The target was the DUF3197 domain-containing protein from Deinococcus.

Target sequence: MTFTRLLPDTLGFSGAPEATLKAVLTRFQGSDLAGARLILLTDRQGERSVARYAALIELPSRGTADSVALALSAPAFGPHYGPAGTAALLELVQWAETNGLPLRETVLSGPEFHRLSDEPSEAEVRHLIAASSPSDPGIYTTGKNVTAGL

Starting antibody Fv, numbered sequentially along each of VH and VL: VH: EVQLQQSGPGLVKPSQTLSLTCAISGDSINSLKLHLNWIRQSPSRGLEWLGRTNPYLSGANDYAVSVKSRITINPDTSKNQFSLQLNSVTPEDTAVYYCARIYFLFFPGPGGEIEDVWGQGTMVTVSS VL: QAVVTQPASVSGSPGQSITISCTGTSSDIGRLFFVSWYQQHPGKAPKLIIYEDSFRPSGISYRFSGSKSGNTASLTISGLQAEDEANYYCSSTGGDDSFGGGTKVTVL

Backbone model:
Amino acid sequence: MTFTRLLPDTLGFSGAPEATLKAVLTRFQGSDLAGARLILLTDRQGERSVARYAALIELPSRGTADSVALALSAPAFGPHYGPAGTAALLELVQWAETNGLPLRETVLSGPEFHRLSDEPSEAEVRHLIAASSPSDPGIYTTGKNVTAGL
Amino acid sequence: EVQLQQSGPGLVKPSQTLSLTCAISGDSINSLKLHLNWIRQSPSRGLEWLGRTNPYLSGANDYAVSVKSRITINPDTSKNQFSLQLNSVTPEDTAVYYCARIYFLFFPGPGGEIEDVWGQGTMVTVSS
Amino acid sequence: QAVVTQPASVSGSPGQSITISCTGTSSDIGRLFFVSWYQQHPGKAPKLIIYEDSFRPSGISYRFSGSKSGNTASLTISGLQAEDEANYYCSSTGGDDSFGGGTKVTVL
């Protein structure tokens, strides 16, 4: 059966860093991650010290040209959610690096980021992916403020 | 109204570096969601996307596989400009080069809208 | 490394409808990639006429419509007019962009 619409699995709970990280890692436990990408969705607006993130994970389907698995976390990562949010972001990025997932970032306005909690449409998800840019994992994995280019 | 104005030499010798600049007026290069592209066009290849930068995101740029080893796109926020450098050029790099903003984040709201804005084009000939 | 294929030319008479196809692999078109369509008249920069598979920017005639199914996108021009004679390019985007080879539309 070929699906004509792609919608992400929604994972975790808004503002709950530890539960949301666990939901993401559990969803992909034992999965073949070849070709997968991690896309961090953020409304940081130039200030990473208060940034918040959701995670969008794209995993290519095997055997059919018409399917891609998607997972979208609730917004729960980053310093916006306190030390637990910062720690959860670090662990997510480290998980992506360990598994060879390229890291990308999409920057949203505050209202657009809020929209993620309301189950975005397929067109909105495709736009989030297309608007992404490559990102350096080092930006997220230190305790230090890395302000390169901002 | 946003406008893109290109500058740079129209003749480059083989093995040298092609350098072009695109100046933006009517908006800041630091605007959120501003993706800034270089595209070229030749009779033999048609339109060919070369790469893009988002100055607001300080990560690596996206580059076309065909030129990834030779291309650099640099934003210059102080001059509200971005540049293209293409190293080790050959006659196959002869083309009209365009800078463009051809992508805008679209979410439902009061009718999100995409407008493309292209530079005027710069004919670059790679010849001895 | 996306590869998208268009027919080299399409022709039609004034008032007719024509359709231009843009075909790629699932990694180029049929996945989460958007398809855009550009119109280019001689000596001018390309102009975006369809984005996100099927939407028109402000100022683009509703005679232009886009669709996508599987690995094929289509641009339809209804009510063909002389000014529609131009080259048309599809593009796919989702990180690694590509353009099709272009289709010359001739109005007979």

Nothing was tested at the bench, and all structures and effects on binding are model predictions.

## Mutant 1

Our model suggested that VH Tyr56→Phe, Ser58→Lys and Leu105→Ser, together with VL Arg31→Tyr, enhanced recognition of the target. In CDR-L1, Arg31 had rested against target Pro60, whereas Tyr31 packed against Phe3, Leu6 and Glu122 and hydrogen-bonded to Glu122 and, through its backbone, Arg126. In CDR-H2, Phe56 lost the tyrosine's hydrogen bonds to target Arg44 and Gly46, while Lys58 exchanged a bond to Ala148 for contacts with Gly46 and Arg48. Ser105 in CDR-H3 kept a backbone bond to target His127. No single mutation could be credited, and all four were carried forward as the incumbent.

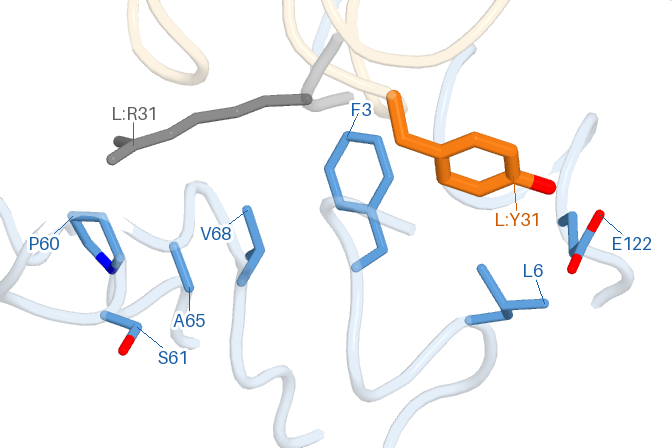
VL Arg31→Tyr near target Phe3, Leu6, Pro60 and Glu122, with the old side chain in gray, the new one in orange and target residues in blue. Only one of the repeated predictions is pictured each time, with dashes for its possible hydrogen bonds; the text follows the consensus of the predictions, so the two can differ.

## Mutant 2

Under VH Lys58→Asp, Ser105→Leu and Phe106→His with VL Leu32→Ile, predicted affinity went down. In the incumbent, Phe106 lay against target Leu108, Glu112, Arg115, Glu124 and Leu128, and VL Leu32 against Glu58, Val68 and Ile129. Disturbing these hydrophobic side chains may have been costly, but the mutant could not be placed reliably on the target, leaving the cause unresolved. The incumbent stood.

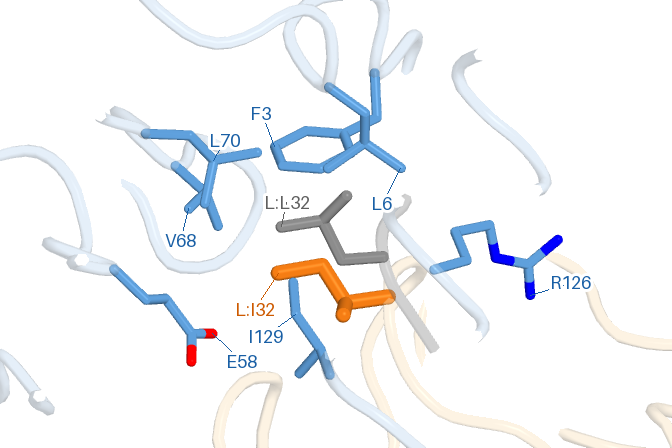
VL Leu32→Ile with target Glu58, Val68, Leu70 and Ile129.

## Mutant 3

In the presence of VL Phe34→Leu, modelled binding appeared enhanced. This CDR-L1 residue retained its packing against target Arg126 and His127 and added Ala130, although VH Ser105 lost its bond to His127. The smaller, branched side chain may have fitted the helix surface better than a flat ring. This mutant became the incumbent.

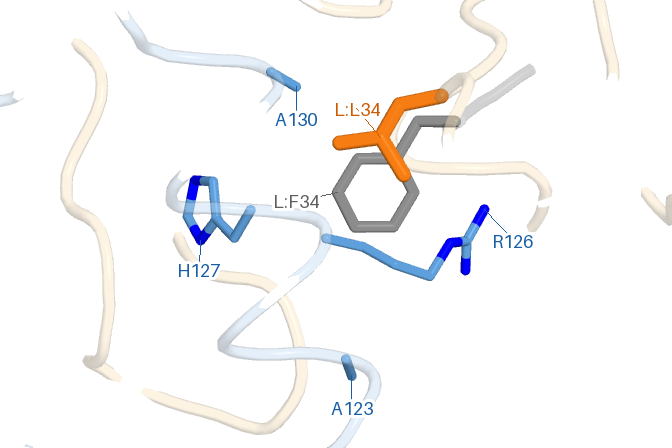
VL Phe34→Leu beside target Arg126, His127 and Ala130.

## Mutant 4

Our model suggested that VH Leu57→Tyr, Phe107→Arg and Gly111→Ser with VL Gly94→Ile severely hindered recognition. Tyr57 traded packing on target Val107 and a backbone bond to Arg44 for contacts with Arg44, Glu105 and Ser135. Arg107 replaced packing on target Glu112 with a salt bridge to Glu124, but approached the like-charged Arg115. Ser111 made no lasting contact, and Ile94 added packing on target Ile129. Repulsion was one possible cause among several, and none of the mutations was kept.

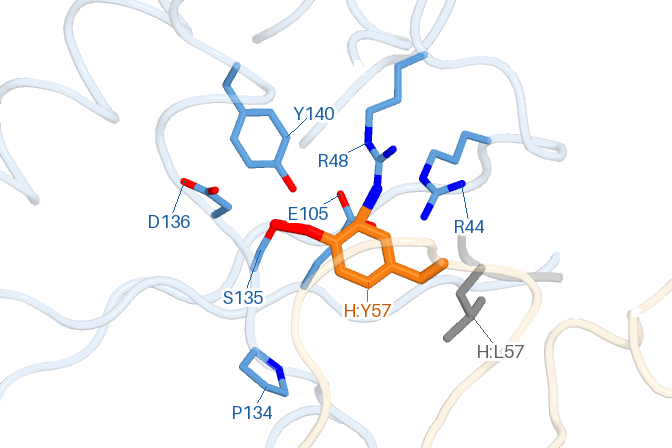
VH Leu57→Tyr with target Arg44, Glu105 and Ser135.

## Mutant 5

Under VH Phe104→Tyr, computed affinity fell. Phe104 in CDR-H3 had packed against target His127 and Ala131, but tyrosine only grazed His127. The added hydroxyl was probably hard to accommodate against this helix, and phenylalanine was retained.

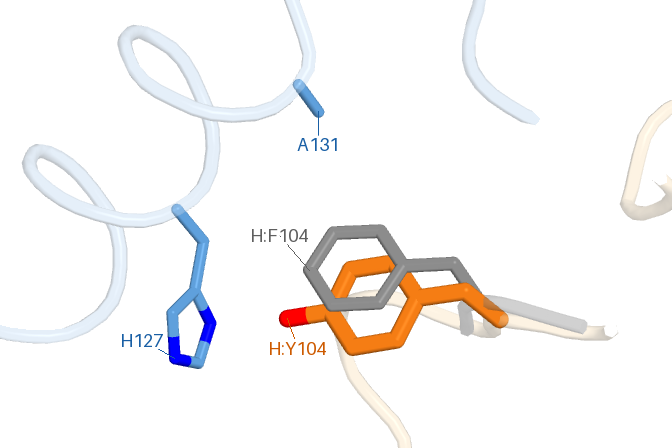
VH Phe104→Tyr near target His127 and Ala131.

## Mutant 6

With VH Asn61→Ile present, predicted binding appeared greatly diminished. Asn61 in CDR-H2 had only brushed target Pro134, and the mutant yielded no dependable complex. So marginal a contact did not explain the loss. The incumbent was unchanged.

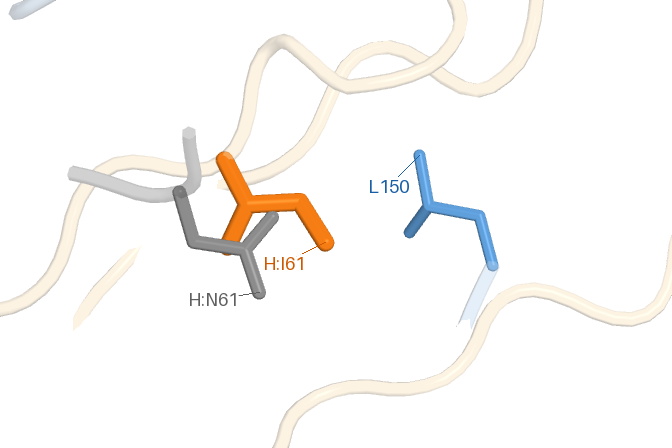
VH Asn61→Ile with target Leu150.

## Mutant 7

Our model suggested that VH Ser105→Arg hindered recognition. Serine had lightly touched target Glu112 and His127. Arginine merely skimmed His127 and formed no salt bridge with Glu112, so its charge seemingly went unused. New packing elsewhere, of VH His35 on target Ala131 and VH Phe107 on Arg115, did not compensate, and serine stayed.

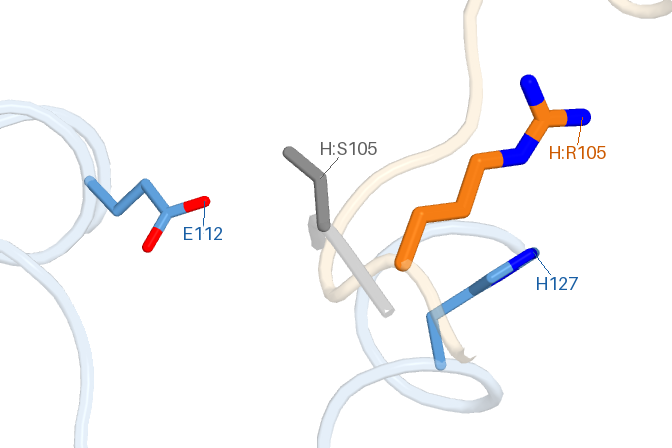
VH Ser105→Arg near target Glu112 and His127.

## Mutant 8

Under VH Lys58→Gln, expected affinity went down. The backbone bond from Lys58 to target Arg48 disappeared, as did that from neighbouring VH Leu57 to Arg44, and glutamine found no stable partner. Because both were main-chain bonds, lysine may have helped by positioning CDR-H2. It was retained.

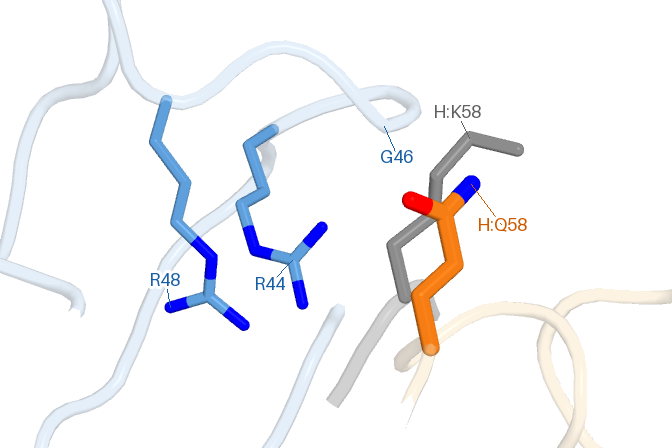
VH Lys58→Gln with target Arg44, Gly46 and Arg48.

## Mutant 9

In the presence of VL Phe33→Gln, modelled binding appeared sharply diminished. This CDR-L1 position lost its backbone bond to target Arg126, and the salt bridge between VL Asp96 and target Arg104 also broke. The ring may have supported the loop conformation that presented the backbone to Arg126. The mutation was discarded.

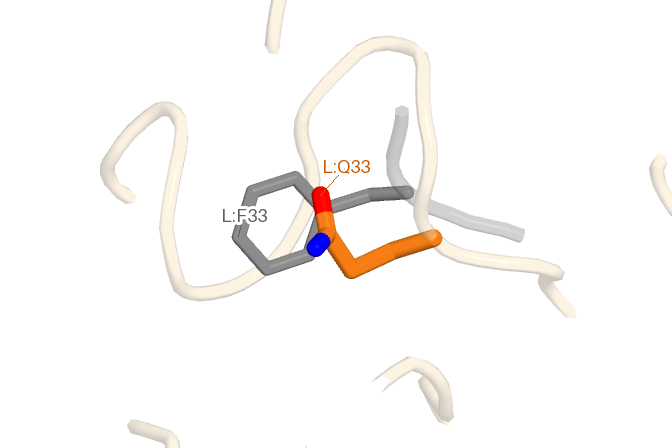
VL Phe33→Gln, with no target residue close enough to be drawn.

## Mutant 10

Our model suggested that VL Leu32→Glu strongly hindered recognition. Leucine had packed against target Glu58, Val68 and Ile129. No trustworthy pose emerged for the mutant, but a carboxylate would plausibly suffer between hydrophobic residues and another acid. The incumbent remained.

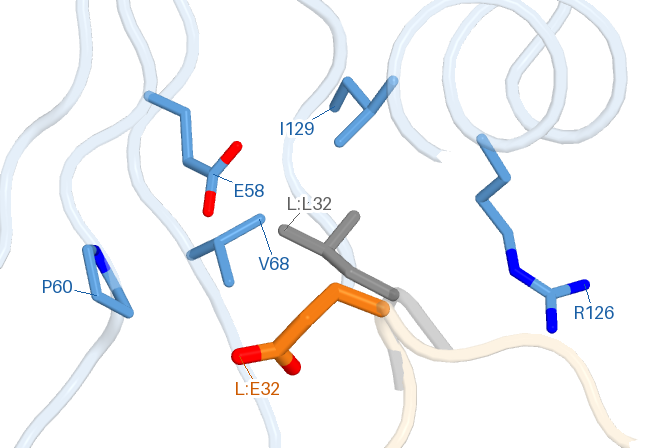
VL Leu32→Glu laid onto the incumbent's pose, with target Glu58, Val68 and Ile129.

## Mutant 11

Under VH Phe56→Leu, predicted affinity declined. Packing on target Gln45 gave way to a backbone bond to Arg44, while VH Leu57 lost its own bond to Arg44 and VL Asp96 its salt bridge to Arg104. Despite several contacts gained elsewhere, leucine seemed to cover this target loop less well than an aromatic ring. Phe56 was kept.

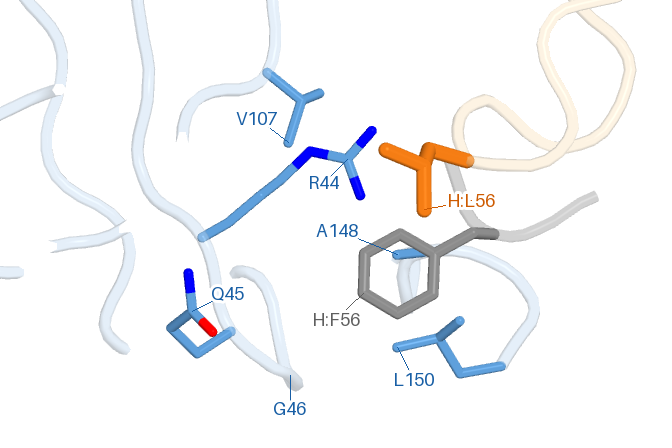
VH Phe56→Leu beside target Arg44, Gln45 and Gly46.

## Mutant 12

With VH Phe106→His alone, computed binding appeared diminished. Histidine still packed against target Leu108 and Glu112 and hydrogen-bonded to Glu112, but no longer reached His127 or Ala131. The smaller, more polar ring probably filled this partly hydrophobic site less well, which may also have affected mutant 2. The incumbent stood.

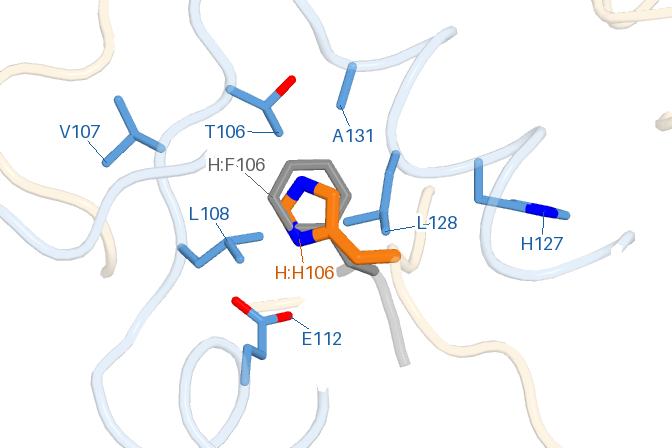
VH Phe106→His among target Leu108, Glu112, His127 and Ala131.

## Mutant 13

Our model suggested that VH Lys33→Pro and Ala60→Arg with VL Tyr31→Phe and Asp53→Thr greatly hindered recognition. These removed the groups behind two salt bridges, Lys33 to target Glu112 and Asp53 to target Arg126, and the hydroxyl available to bond with target Glu122. They also added bulk where Ala60 had just reached target Ser133 and Pro134. The binding mode became uncertain and the effects could not be separated. All four were discarded.

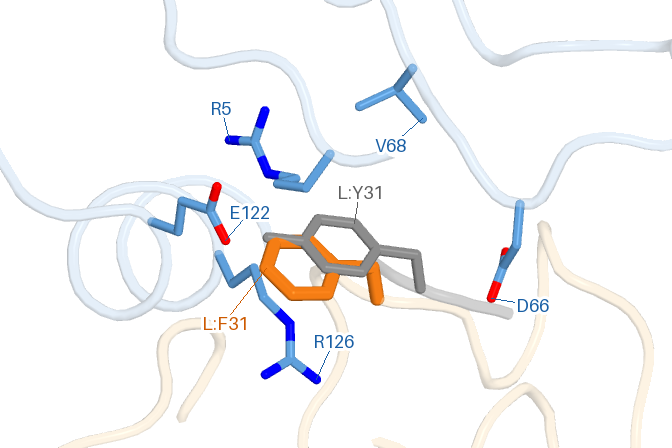
VL Tyr31→Phe laid onto the incumbent's pose, with target Arg5, Glu122 and Arg126.

## Mutant 14

Under VH Leu32→Pro, predicted affinity rose substantially. This CDR-H1 residue kept its contact with target Val107 and lost that with Ser109. Nearby, VH His35 gained packing on target Ala131 and hydrogen bonds to the backbone of Ala131 and Ser132. Proline may have stiffened the loop in a shape that seated His35, outweighing contacts lost by VH Leu57 and VL Leu32. This mutant became the incumbent.

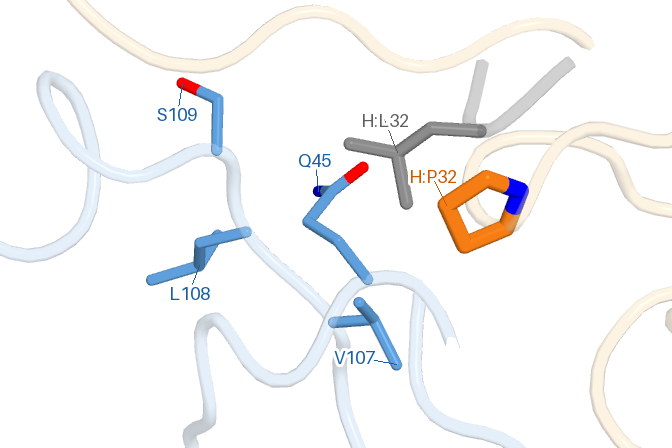
VH Leu32→Pro near target Val107 and Ser109.

## Mutant 15

In the presence of VH Leu57→Phe and Ser105→Gln with VL Phe33→Leu and Leu34→Arg, modelled binding appeared essentially unaffected. Phe57 extended its packing from target Glu105 to Val107 and Ser133, and Gln105 kept the backbone bond to His127. Arg34 traded packing on target Arg126 and Ala130 for a salt bridge to Glu58, while sitting near the like charge of Arg126. VL Leu33 and Tyr31 lost their bonds to the target. Gains and losses may have cancelled, and the incumbent was retained.

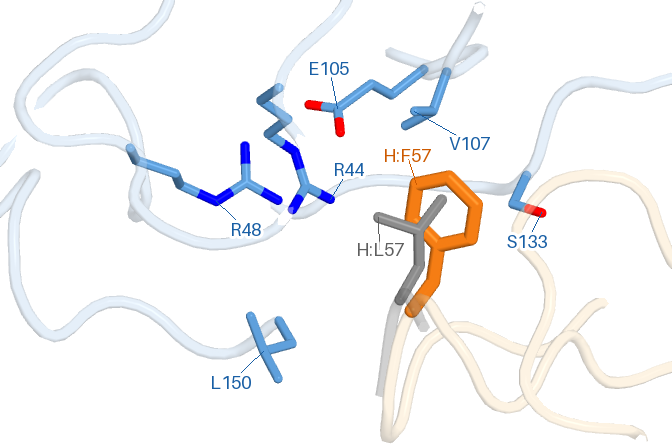
VH Leu57→Phe with target Glu105, Val107 and Ser133.

## Final design and preferences of the target

Mutant 14 was the best design, with a confidently modelled interface and predicted binding far stronger than at the start. It carried VH Leu32→Pro, Tyr56→Phe, Ser58→Lys and Leu105→Ser, and VL Arg31→Tyr and Phe34→Leu.

Final sequence: VH: EVQLQQSGPGLVKPSQTLSLTCAISGDSINSPKLHLNWIRQSPSRGLEWLGRTNPFLKGANDYAVSVKSRITINPDTSKNQFSLQLNSVTPEDTAVYYCARIYFSFFPGPGGEIEDVWGQGTMVTVSS VL: QAVVTQPASVSGSPGQSITISCTGTSSDIGYLFLVSWYQQHPGKAPKLIIYEDSFRPSGISYRFSGSKSGNTASLTISGLQAEDEANYYCSSTGGDDSFGGGTKVTVL

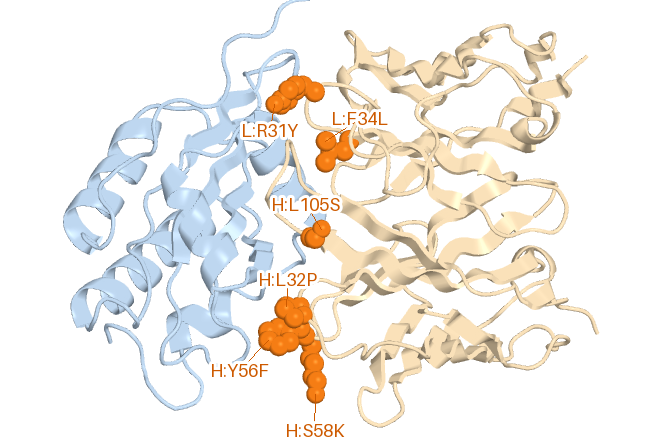
The final complex, with the target in pale blue, the binder in pale orange and side chains that differ from the start as orange spheres.

The predictions favored a binder centred on the target helix spanning Glu122 to Ala131. Single mutations supported phenylalanine at VH 104 and 106 and leucine at VL 34 against this helix, leucine at VL 32 beside target Val68, and phenylalanine at VL 33, whose backbone bound Arg126. Elsewhere they supported proline at VH 32, phenylalanine at VH 56 against the target's Arg44–Gly46 loop, lysine at VH 58, asparagine at VH 61 and serine over arginine at VH 105.

The modelled polar anchors, none tested alone, included VH Lys33 with target Glu112, VH Asp62 with Arg104, VH His35 with Ala131 and Ser132, VL Tyr31 with Glu122 and VL Asp53 with Arg126. The predictions disfavored making the hydrophobic positions more polar, especially with an acid at VL 32 or glutamine at VL 33. Arginines that gained a salt bridge while approaching target Arg115 or Arg126 brought no net predicted benefit in the combinations tried.